This site poses a mixed chemical problem: greasy patches sit beside charged side chains of both signs, and a proline-serine loop lies at one edge. A binder has to bury carbon against the patches without placing like charges together or leaving polar groups unpaired. The target is a VOC domain-containing protein from Allobranchiibius, and the binder is an antibody Fv. Whether each change helps or hurts binding is a computed prediction, as are the structures, and no measurement has confirmed any of it.

Target sequence: MTQNTEPHAIQGAPSYIELGVEDADRARAFYGALFGWRMNGAAGPGQASTGGLNIGIHDHDPSSLLEVFFTVHDLDSAIAKVAELGGRIVGDIHAESAEFGRWVECDDDQGVRFGLRQPAG
Starting binder, heavy and light variable domains: VH: QVQLQQSGAELVRPGTSVKMSCKAAGYNLQYGILGWIKQRPGHGLEWIGDILIYFGIVNYNEKFKVKATLTADTSSVTAYMQLSSLTSEDSAIYYCTRNYKYLLDYWGQGTLVTVSA VL: DIVMTQSPSSLAMSVGQKVTLSCKSSQSLDNSNGRKAYLAWYQQKPGQSPKMLVYFVSYRASGVPDRFIGSGSGTDFTLTISSVQAEDLADYFCQQTKRFPLTFGAGTKLELK

Structure prediction before any mutation:
């Protein structure tokens, strides 16, 4: 079992970027050739480590956008605060994964999409 | 996979209140968002509001903010809507829905409310 | 609020004919890069709840037949049924999925001759 070695994250710091594409294998080839990204796994969706900030690639994403996730120390408190500040929770609250922790997608009070994550460890 | 089961039809008098329910079945739906839609017979759909079940956080369409009160019970994964001060304009079918990034991908069977003197 | 306008309000067609339904929004529904737009279509058969047919303009929901073709961008959108079947008798609603509050068109009733 490998411990999560993600850097100790500061509240509010961007800590993950999700790249939504239609074809993850094409994205692996493109960004591998362009940036030399080392992706986990052999094919399909996965993550690249860039020496500081992880980039996730998932496929079958009709939005074809980048999405930034910000670290929070307490996701439940952050969710309540988003609502208090006039933002919205727009997706499901994901309980926890070993790779990502607990997370949720939000819109700010002007409709800008972002993510919140509470790292697992 | 997701099923939304709504409470039965209501025949009520003007000036009273009615409370209806929507029970959700499916994996981890207590962490999701359930919404309510009004449909008057033969005409369009109006979004009333939604609720993030686990936290009880509610978003209202401003048009319905006084008329409707949304609540939820996390343990039973059930959303509730109460309509107050009923008039004939409140006679409609009310649907509960799963709201995921503004997409309404699952719908309950609807609750018919008839306001009649 | 983003106002959604559908036309026609009703339409009568024979089985096998091509049908085109119009939906217009009061504001652009394009995403930030202009490649996608935030529009969904719902079908409601008589006596049933609405069912999502199409999202992001042109992506069919699971189990939706190929004859349902969504298109458009900006403020102008269409749902095309390439060869109408008897089971397509329904009301059809468009919805913007771009911003709060959620808003719908008034619907188009498809009737079969």
């Amino acid at each position: 079992m490998t411990q999560n070695t993600e850097p100790h994250a500061i509240q509010g710091a961007p800590s993950y970027i999700e790249l939504g594409v239609e074809d993850a294998d094409r994205a692996r080839a493109f960004y591998g050739a362009l940036f030399g990204w080392r992706m986990n796994g052999a094919a399909g969706p996965g993550q690249a480590s860039t020496g500081g900030l992880n980039i996730g690639i998932h496929d079958h994403d009709p939005s074809s956008l980048l999405e930034v996730f910000f670290t929070v120390h307490d996701l439940d408190s952050a969710i309540a605060k988003v609502a208090e500040l006039g933002g919205r929770i727009v997706g499901d609250i994901h309980a926890e994964s070993a790779e990502f922790g607990r997370w949720v997608e939000c819109d700010d009070d002007q409709g800008v999409r972002f993510g919140l994550r509470q790292p697992a460890g | 996979q997701v099923q939304l089961q709504q409470s039965g039809a209501e025949l009520v008098r003007p000036g009273t209140s009615v409370k209806m329910s929507c029970k959700a079945a499916g994996y981890n739906l207590q962490y999701g968002i359930l919404g309510w839609i009004k449909q008057r017979p033969g005409h369009g759909l109006e979004w009333i509001g939604d609720i993030l079940i686990y936290f009880g956080i509610v978003n209202y369409n401003e048009k319905f903010k006084v008329k409707a009160t949304l609540t939820a019970d996390t343990s039973s994964v059930t959303a509730y809507m109460q309509l107050s001060s009923l008039t004939s304009e409140d006679s409609a079918i009310y649907y509960c829905t799963r709201n995921y990034k503004y997409l309404l991908d699952y719908w309950g069977q609807g609750t018919l409310v008839t306001v009649s003197a | 609020d983003i106002v959604m306008t559908q036309s026609p309000s009703s339409l009568a067609m024979s089985v096998g004919q091509k049908v085109t339904l119009s939906c217009k929004s009061s504001q652009s529904l394009d995403n930030s890069n202009g490649r996608k737009a935030y529009l969904a279509w719902y079908q409601q058969k008589p006596g049933q709840s609405p069912k999502m047919l199409v999202y992001f303009v042109s992506y069919r929901a699971s189990g939706v037949p190929d004859r349902f073709i969504g298109s458009g961008s900006g403020t102008d959108f269409t749902l095309t049924i390439s060869s109408v079947q008897a089971e397509d008798l329904a009301d059809y609603f468009c919805q913007q999925t771009k911003r709060f509050p959620l808003t719908f068109g008034a619907g188009t009733k498809l009737e079969l001759k």

Residues are numbered sequentially along each chain, not by an antibody scheme. In the starting model, the heavy chain covers the target's I79, V90 and I93, and pairs charges with R88, D92 and E105. The light chain lies mainly along P62, S63 and S64. Each variant below is made from the incumbent, the best predicted design so far.

Q: Light-chain K36, in CDR-L1, lies against the target's P62 and S63. What does the replacement K36N do?

A: The variant is predicted to bind more tightly, so N36 joins the incumbent. N36 still touches P62 and now hydrogen-bonds to its backbone, while neighbouring light-chain N33 gains a hydrogen bond to the backbone of S63. A short polar side chain probably suits this loop better than a long charged one.

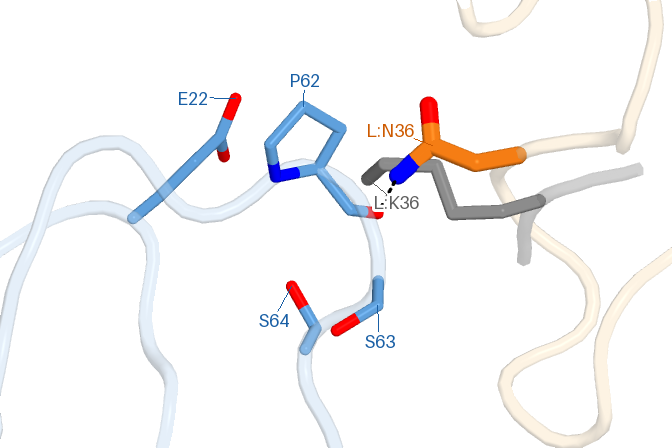
Light-chain K36N beside target residues E22, P62, S63 and S64, with the old side chain in gray, the new one in orange and the target in blue. The close-ups each come from a single predicted structure, whose polar contacts are dashed; the discussion ignores those that don't recur across predictions.

Q: Heavy-chain Y100, in CDR-H3, rests on the target's G91 and D92. What follows from Y100K?

A: Predicted binding is essentially unchanged, and Y100 stays. K100 makes only faint contact with V90, and the model loses the salt bridges from heavy-chain D50 to R88 and R98 to D92, plus the Y102 hydrogen bond to R88. The contacts don't explain why such losses cost so little.

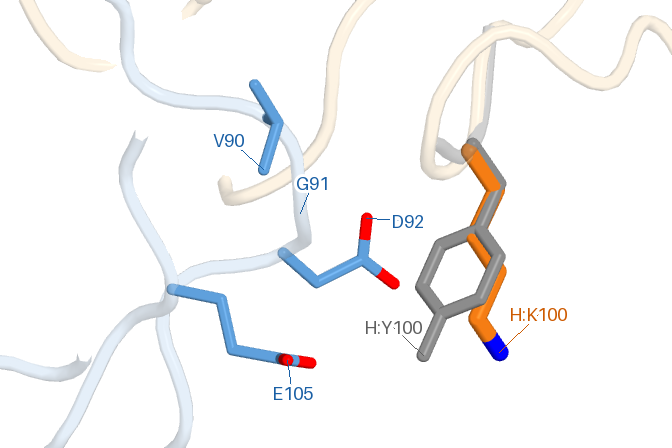
Heavy-chain Y100K near target residues V90, G91, D92 and E105.

Q: Light-chain F100, in CDR-L3, packs against the target's R88. How does F100R fare?

A: It is a poorer predicted binder, and F100 is kept. R100 hydrogen-bonds to the backbone of I89 but sits close to R88, and the model loses both the D50 salt bridge and the Y102 hydrogen bond to that arginine. Repulsion between two positive charges is the likely problem.

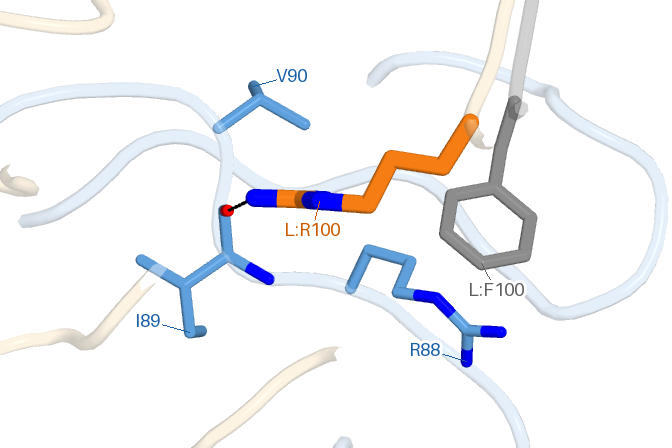
Light-chain F100R near target residues R88, I89 and V90.

Q: Heavy-chain Y102, in CDR-H3, packs on the target's R88 and V90 and hydrogen-bonds to R88 and D107. What if Y102F removes its hydroxyl?

A: The variant comes out level with the incumbent in silico, which remains as it was. F102 keeps its packing on V90 but loses both hydrogen bonds, and the D50 salt bridge to R88 disappears too. The aromatic ring may matter more here than the hydroxyl.

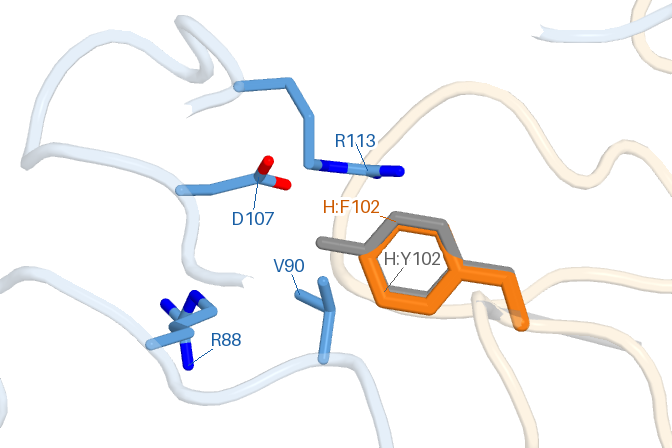
Heavy-chain Y102F near target residues R88, V90, D107 and R113.

Q: At the same heavy-chain position, Y102 still packs on the target's R88 and V90 and bonds to R88 and D107. What does Y102N do?

A: Predicted binding is reduced, so Y102 stays. N102 retains a hydrogen bond to R88 but no longer packs on V90, and heavy-chain K101 loses its packing there as well. The small polar side chain probably leaves the greasy V90 surface poorly covered.

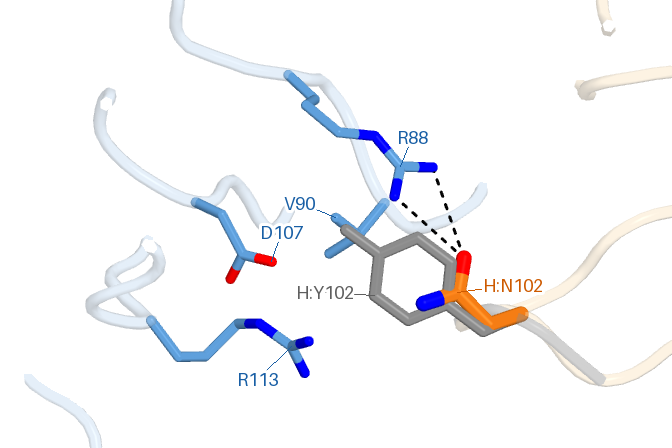
Heavy-chain Y102N near target residues R88, V90, D107 and R113.

Q: Heavy-chain Y31, in CDR-H1, packs on the target's I93 and shares a backbone-to-backbone hydrogen bond with it. What changes with Y31N?

A: Nothing much: the variant is predicted to bind about as well as the incumbent, which keeps Y31. N31 retains both contacts with I93, though the Y102 hydrogen bond to R88 is lost. Since the backbone bond doesn't depend on the side chain, this position is probably tolerant.

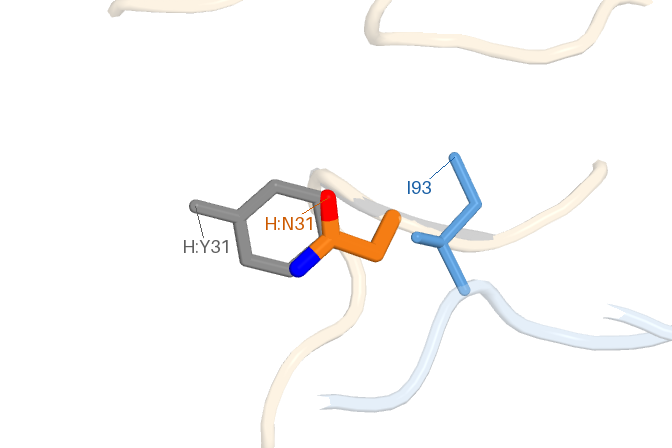
Heavy-chain Y31N near target residue I93.

Q: Light-chain N33, in CDR-L1, hydrogen-bonds to the backbone of the target's S63. What does N33H bring?

A: No clear change in affinity is expected, and N33 remains. H33 gives up the hydrogen bond and packs on L65 instead. One modest contact may simply offset the other.

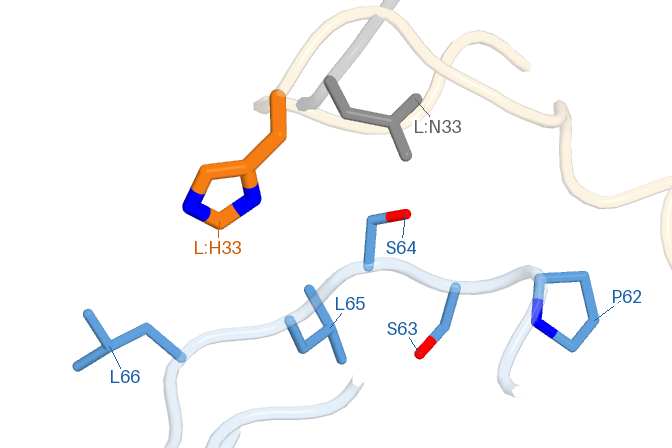
Light-chain N33H near target residues P62, S63, S64, L65 and L66.

Q: Heavy-chain Y100 again lies on the target's G91 and D92. What happens with the acidic Y100D?

A: This variant outperforms the incumbent in silico, and D100 is carried forward. D100 itself makes only faint contact with V90 and G91, and the D50 salt bridge and Y102 hydrogen bond to R88 are lost. Elsewhere I33 gains packing on G91, and K101 on E105 and R113. The direct contacts don't explain the gain; an added negative charge near a partly basic surface is one possible reason.

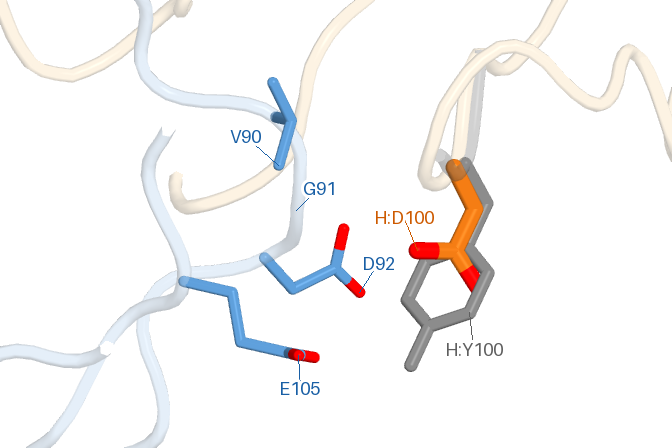
Heavy-chain Y100D near target residues V90, G91, D92 and E105.

Q: In CDR-H2, heavy-chain F55 packs on the target's D76, I79 and I93, while heavy-chain N59 packs on and hydrogen-bonds to R88. What does F55Y + N59D do?

A: The pair is predicted to match the incumbent, not to beat it, so neither replacement is kept. Y55 holds the old packing and adds hydrogen bonds to D76 and R102; D59 forms a salt bridge with R88. New polar contacts may cost as much in lost hydration as they return, and the two effects can't be separated.

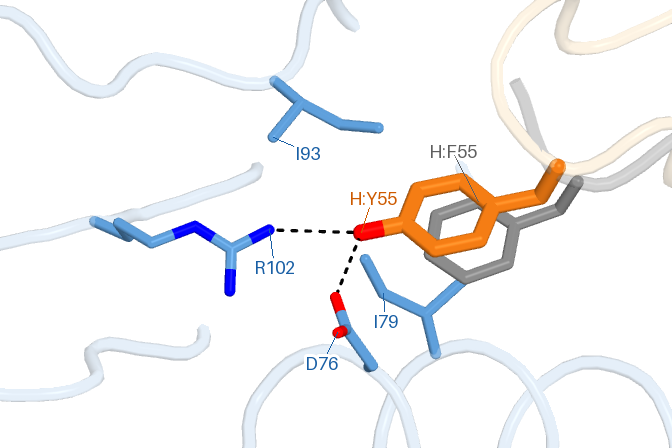
Heavy-chain F55Y near target residues D76, I79, I93 and R102.

Q: Heavy-chain Y102 now packs on the target's V90 and hydrogen-bonds to D107. Does the larger ring of Y102W serve as well?

A: It underperforms in silico, and Y102 is retained. W102 packs on R88 and V90 but loses the bond to D107, and K101 loses its packing on E105 and R113. The bulkier ring probably disturbs its neighbour.

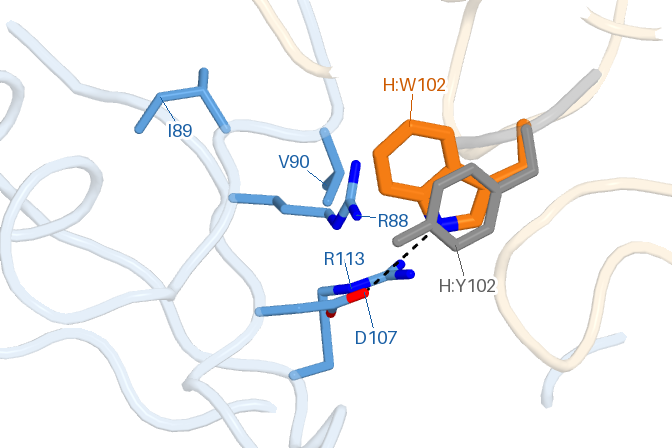
Heavy-chain Y102W near target residues R88, I89, V90, D107 and R113.

Q: Heavy-chain Y54 makes faint contact with the target's D76, and heavy-chain I57 packs on A83, both from CDR-H2. What results from Y54R + I57Y?

A: The variant is predicted to bind far more weakly, and both old residues stay. R54 gains a salt bridge with D76 and packs on I93 but lies near the like-charged R102; Y57 packs on A80 and A83. Charge repulsion and added bulk are both plausible causes, and the pair doesn't show which dominates.

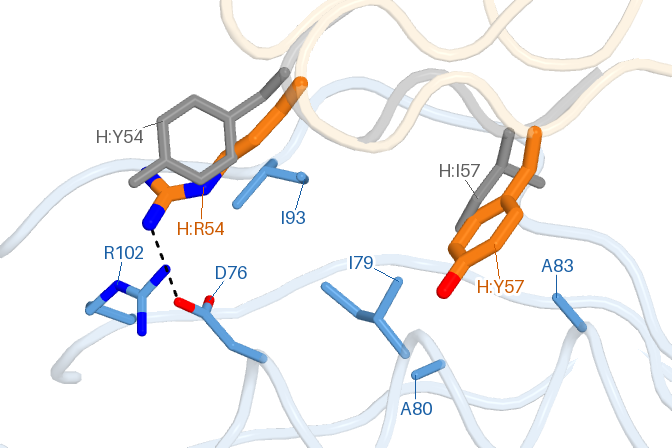
Heavy-chain Y54R and I57Y near target residues D76, I79, A80, A83, I93 and R102.

Q: Light-chain Y59, in CDR-L2, hydrogen-bonds to the target's E22 and packs on P62. What does Y59N change?

A: Expected affinity stays about the same, and Y59 remains. N59 keeps contact with P62 but loses the bond to E22. That bond probably contributes little.

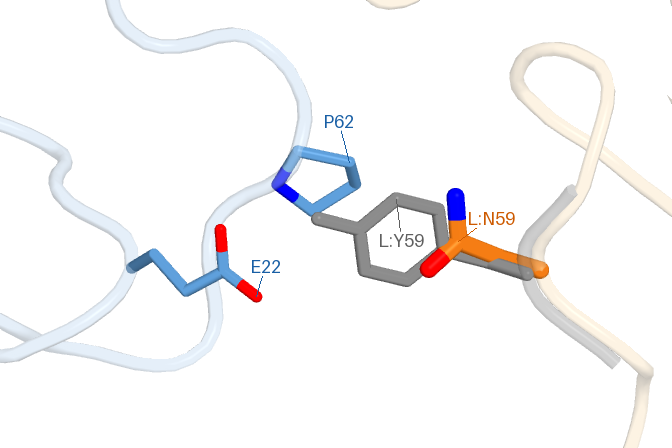
Light-chain Y59N near target residues E22 and P62.

Q: Heavy-chain K101 packs on the target's V90, E105 and R113, with a backbone-to-backbone hydrogen bond to V90 and a salt bridge to E105. Light-chain F100 packs on R88. What does K101H + F100T do?

A: Together they are expected to enhance affinity, and both enter the incumbent. H101 keeps the backbone bond and its packing on V90 and E105, and hydrogen-bonds to E105; T100 only grazes R88. The D50 salt bridge to R88 returns. Less positive charge near R113 may help, but the credit can't be divided between the two.

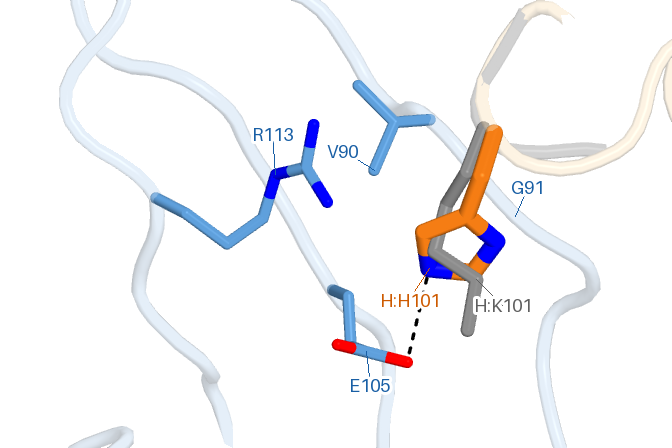
Heavy-chain K101H near target residues V90, G91, E105 and R113.

Q: Heavy-chain Y31 packs on the target's I93 and bonds to it backbone to backbone; light-chain N36 packs on P62 and hydrogen-bonds to its backbone. What follows from Y31W + N36V?

A: The variant is a predicted equal of the incumbent, which is left unchanged. W31 repeats the I93 contacts, while V36 swaps the hydrogen bond for packing on P62 and S63. Greasy contact may make up for the lost bond, though a benefit from W31 could also be hiding a cost.

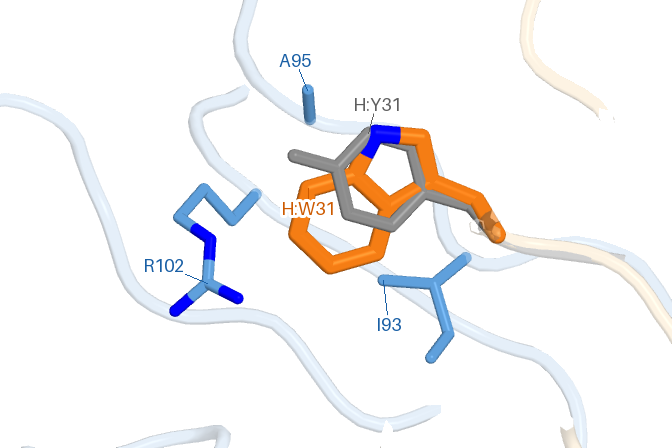
Heavy-chain Y31W near target residues I93, A95 and R102.

Q: Light-chain N36 again packs on the target's P62 and bonds to its backbone. What does N36P do?

A: Affinity is expected to fall, and N36 stays. P36 still packs on P62 but can't make the side-chain hydrogen bond, and light-chain N31 and N33 lose theirs to the backbones of S63 and S64. Proline's rigidity probably disturbs the loop.

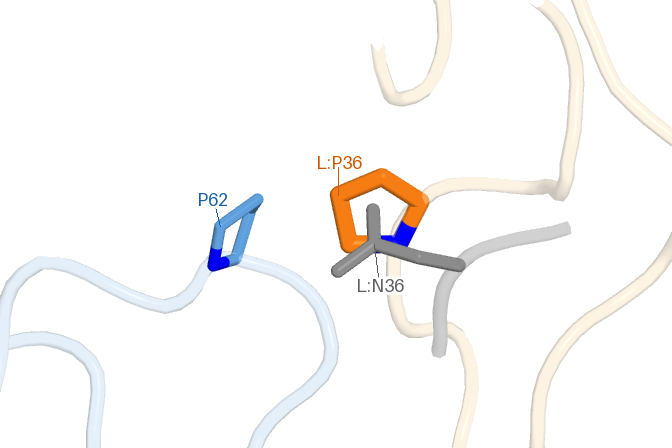
Light-chain N36P near target residue P62.

Q: Heavy-chain F55 packs on the target's D76, I79 and I93. What does the smaller, non-aromatic F55L do?

A: It is a better predicted binder than the incumbent, and L55 is adopted. L55 keeps D76 and I79 but gives up I93, which neighbouring Y54 now covers while also hydrogen-bonding to D76. The smaller side chain probably makes room for Y54.

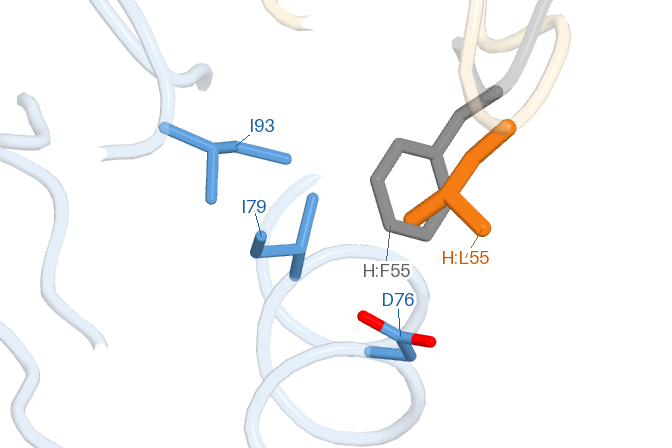
Heavy-chain F55L near target residues D76, I79 and I93.

The overall best design therefore carries heavy-chain F55L, Y100D and K101H with light-chain K36N and F100T. It is predicted to bind far more tightly than the starting binder, through a confidently modelled interface.

Final binder, heavy and light variable domains: VH: QVQLQQSGAELVRPGTSVKMSCKAAGYNLQYGILGWIKQRPGHGLEWIGDILIYLGIVNYNEKFKVKATLTADTSSVTAYMQLSSLTSEDSAIYYCTRNDHYLLDYWGQGTLVTVSA VL: DIVMTQSPSSLAMSVGQKVTLSCKSSQSLDNSNGRNAYLAWYQQKPGQSPKMLVYFVSYRASGVPDRFIGSGSGTDFTLTISSVQAEDLADYFCQQTKRTPLTFGAGTKLELK

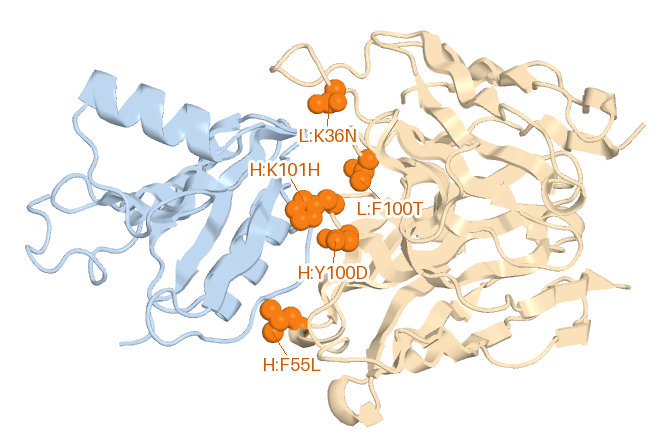
The whole final complex, with the target in pale blue, the binder in pale orange and the side chains that differ from the start as orange spheres.

What does this target want from a binder? The predictions favor a heavy chain that carries most of the interface. Position 102 needs a tyrosine-sized aromatic ring over V90: phenylalanine is tolerated, while asparagine and tryptophan are not. Position 55 favors compact leucine on I79, with Y54 beside it reaching D76 and I93. Position 100 favors aspartate, for reasons the contacts leave open. Histidine at 101 suits E105 and V90, though it was tested only alongside light-chain F100T. Position 31 is tolerant, since its backbone bond to I93 persists.

On the light chain, position 36 favors a small, flexible polar side chain against P62, and positions 33 and 59 accept change. The predictions advise against arginine at light-chain 100, facing R88, and proline at light-chain 36. They also disfavor heavy-chain Y54R and I57Y together, without showing which does the harm. Heavy-chain D50, L52 and R98 face R88, the I89 and I93 patch, and D92 in the final model, but they were never varied, so their importance remains an inference.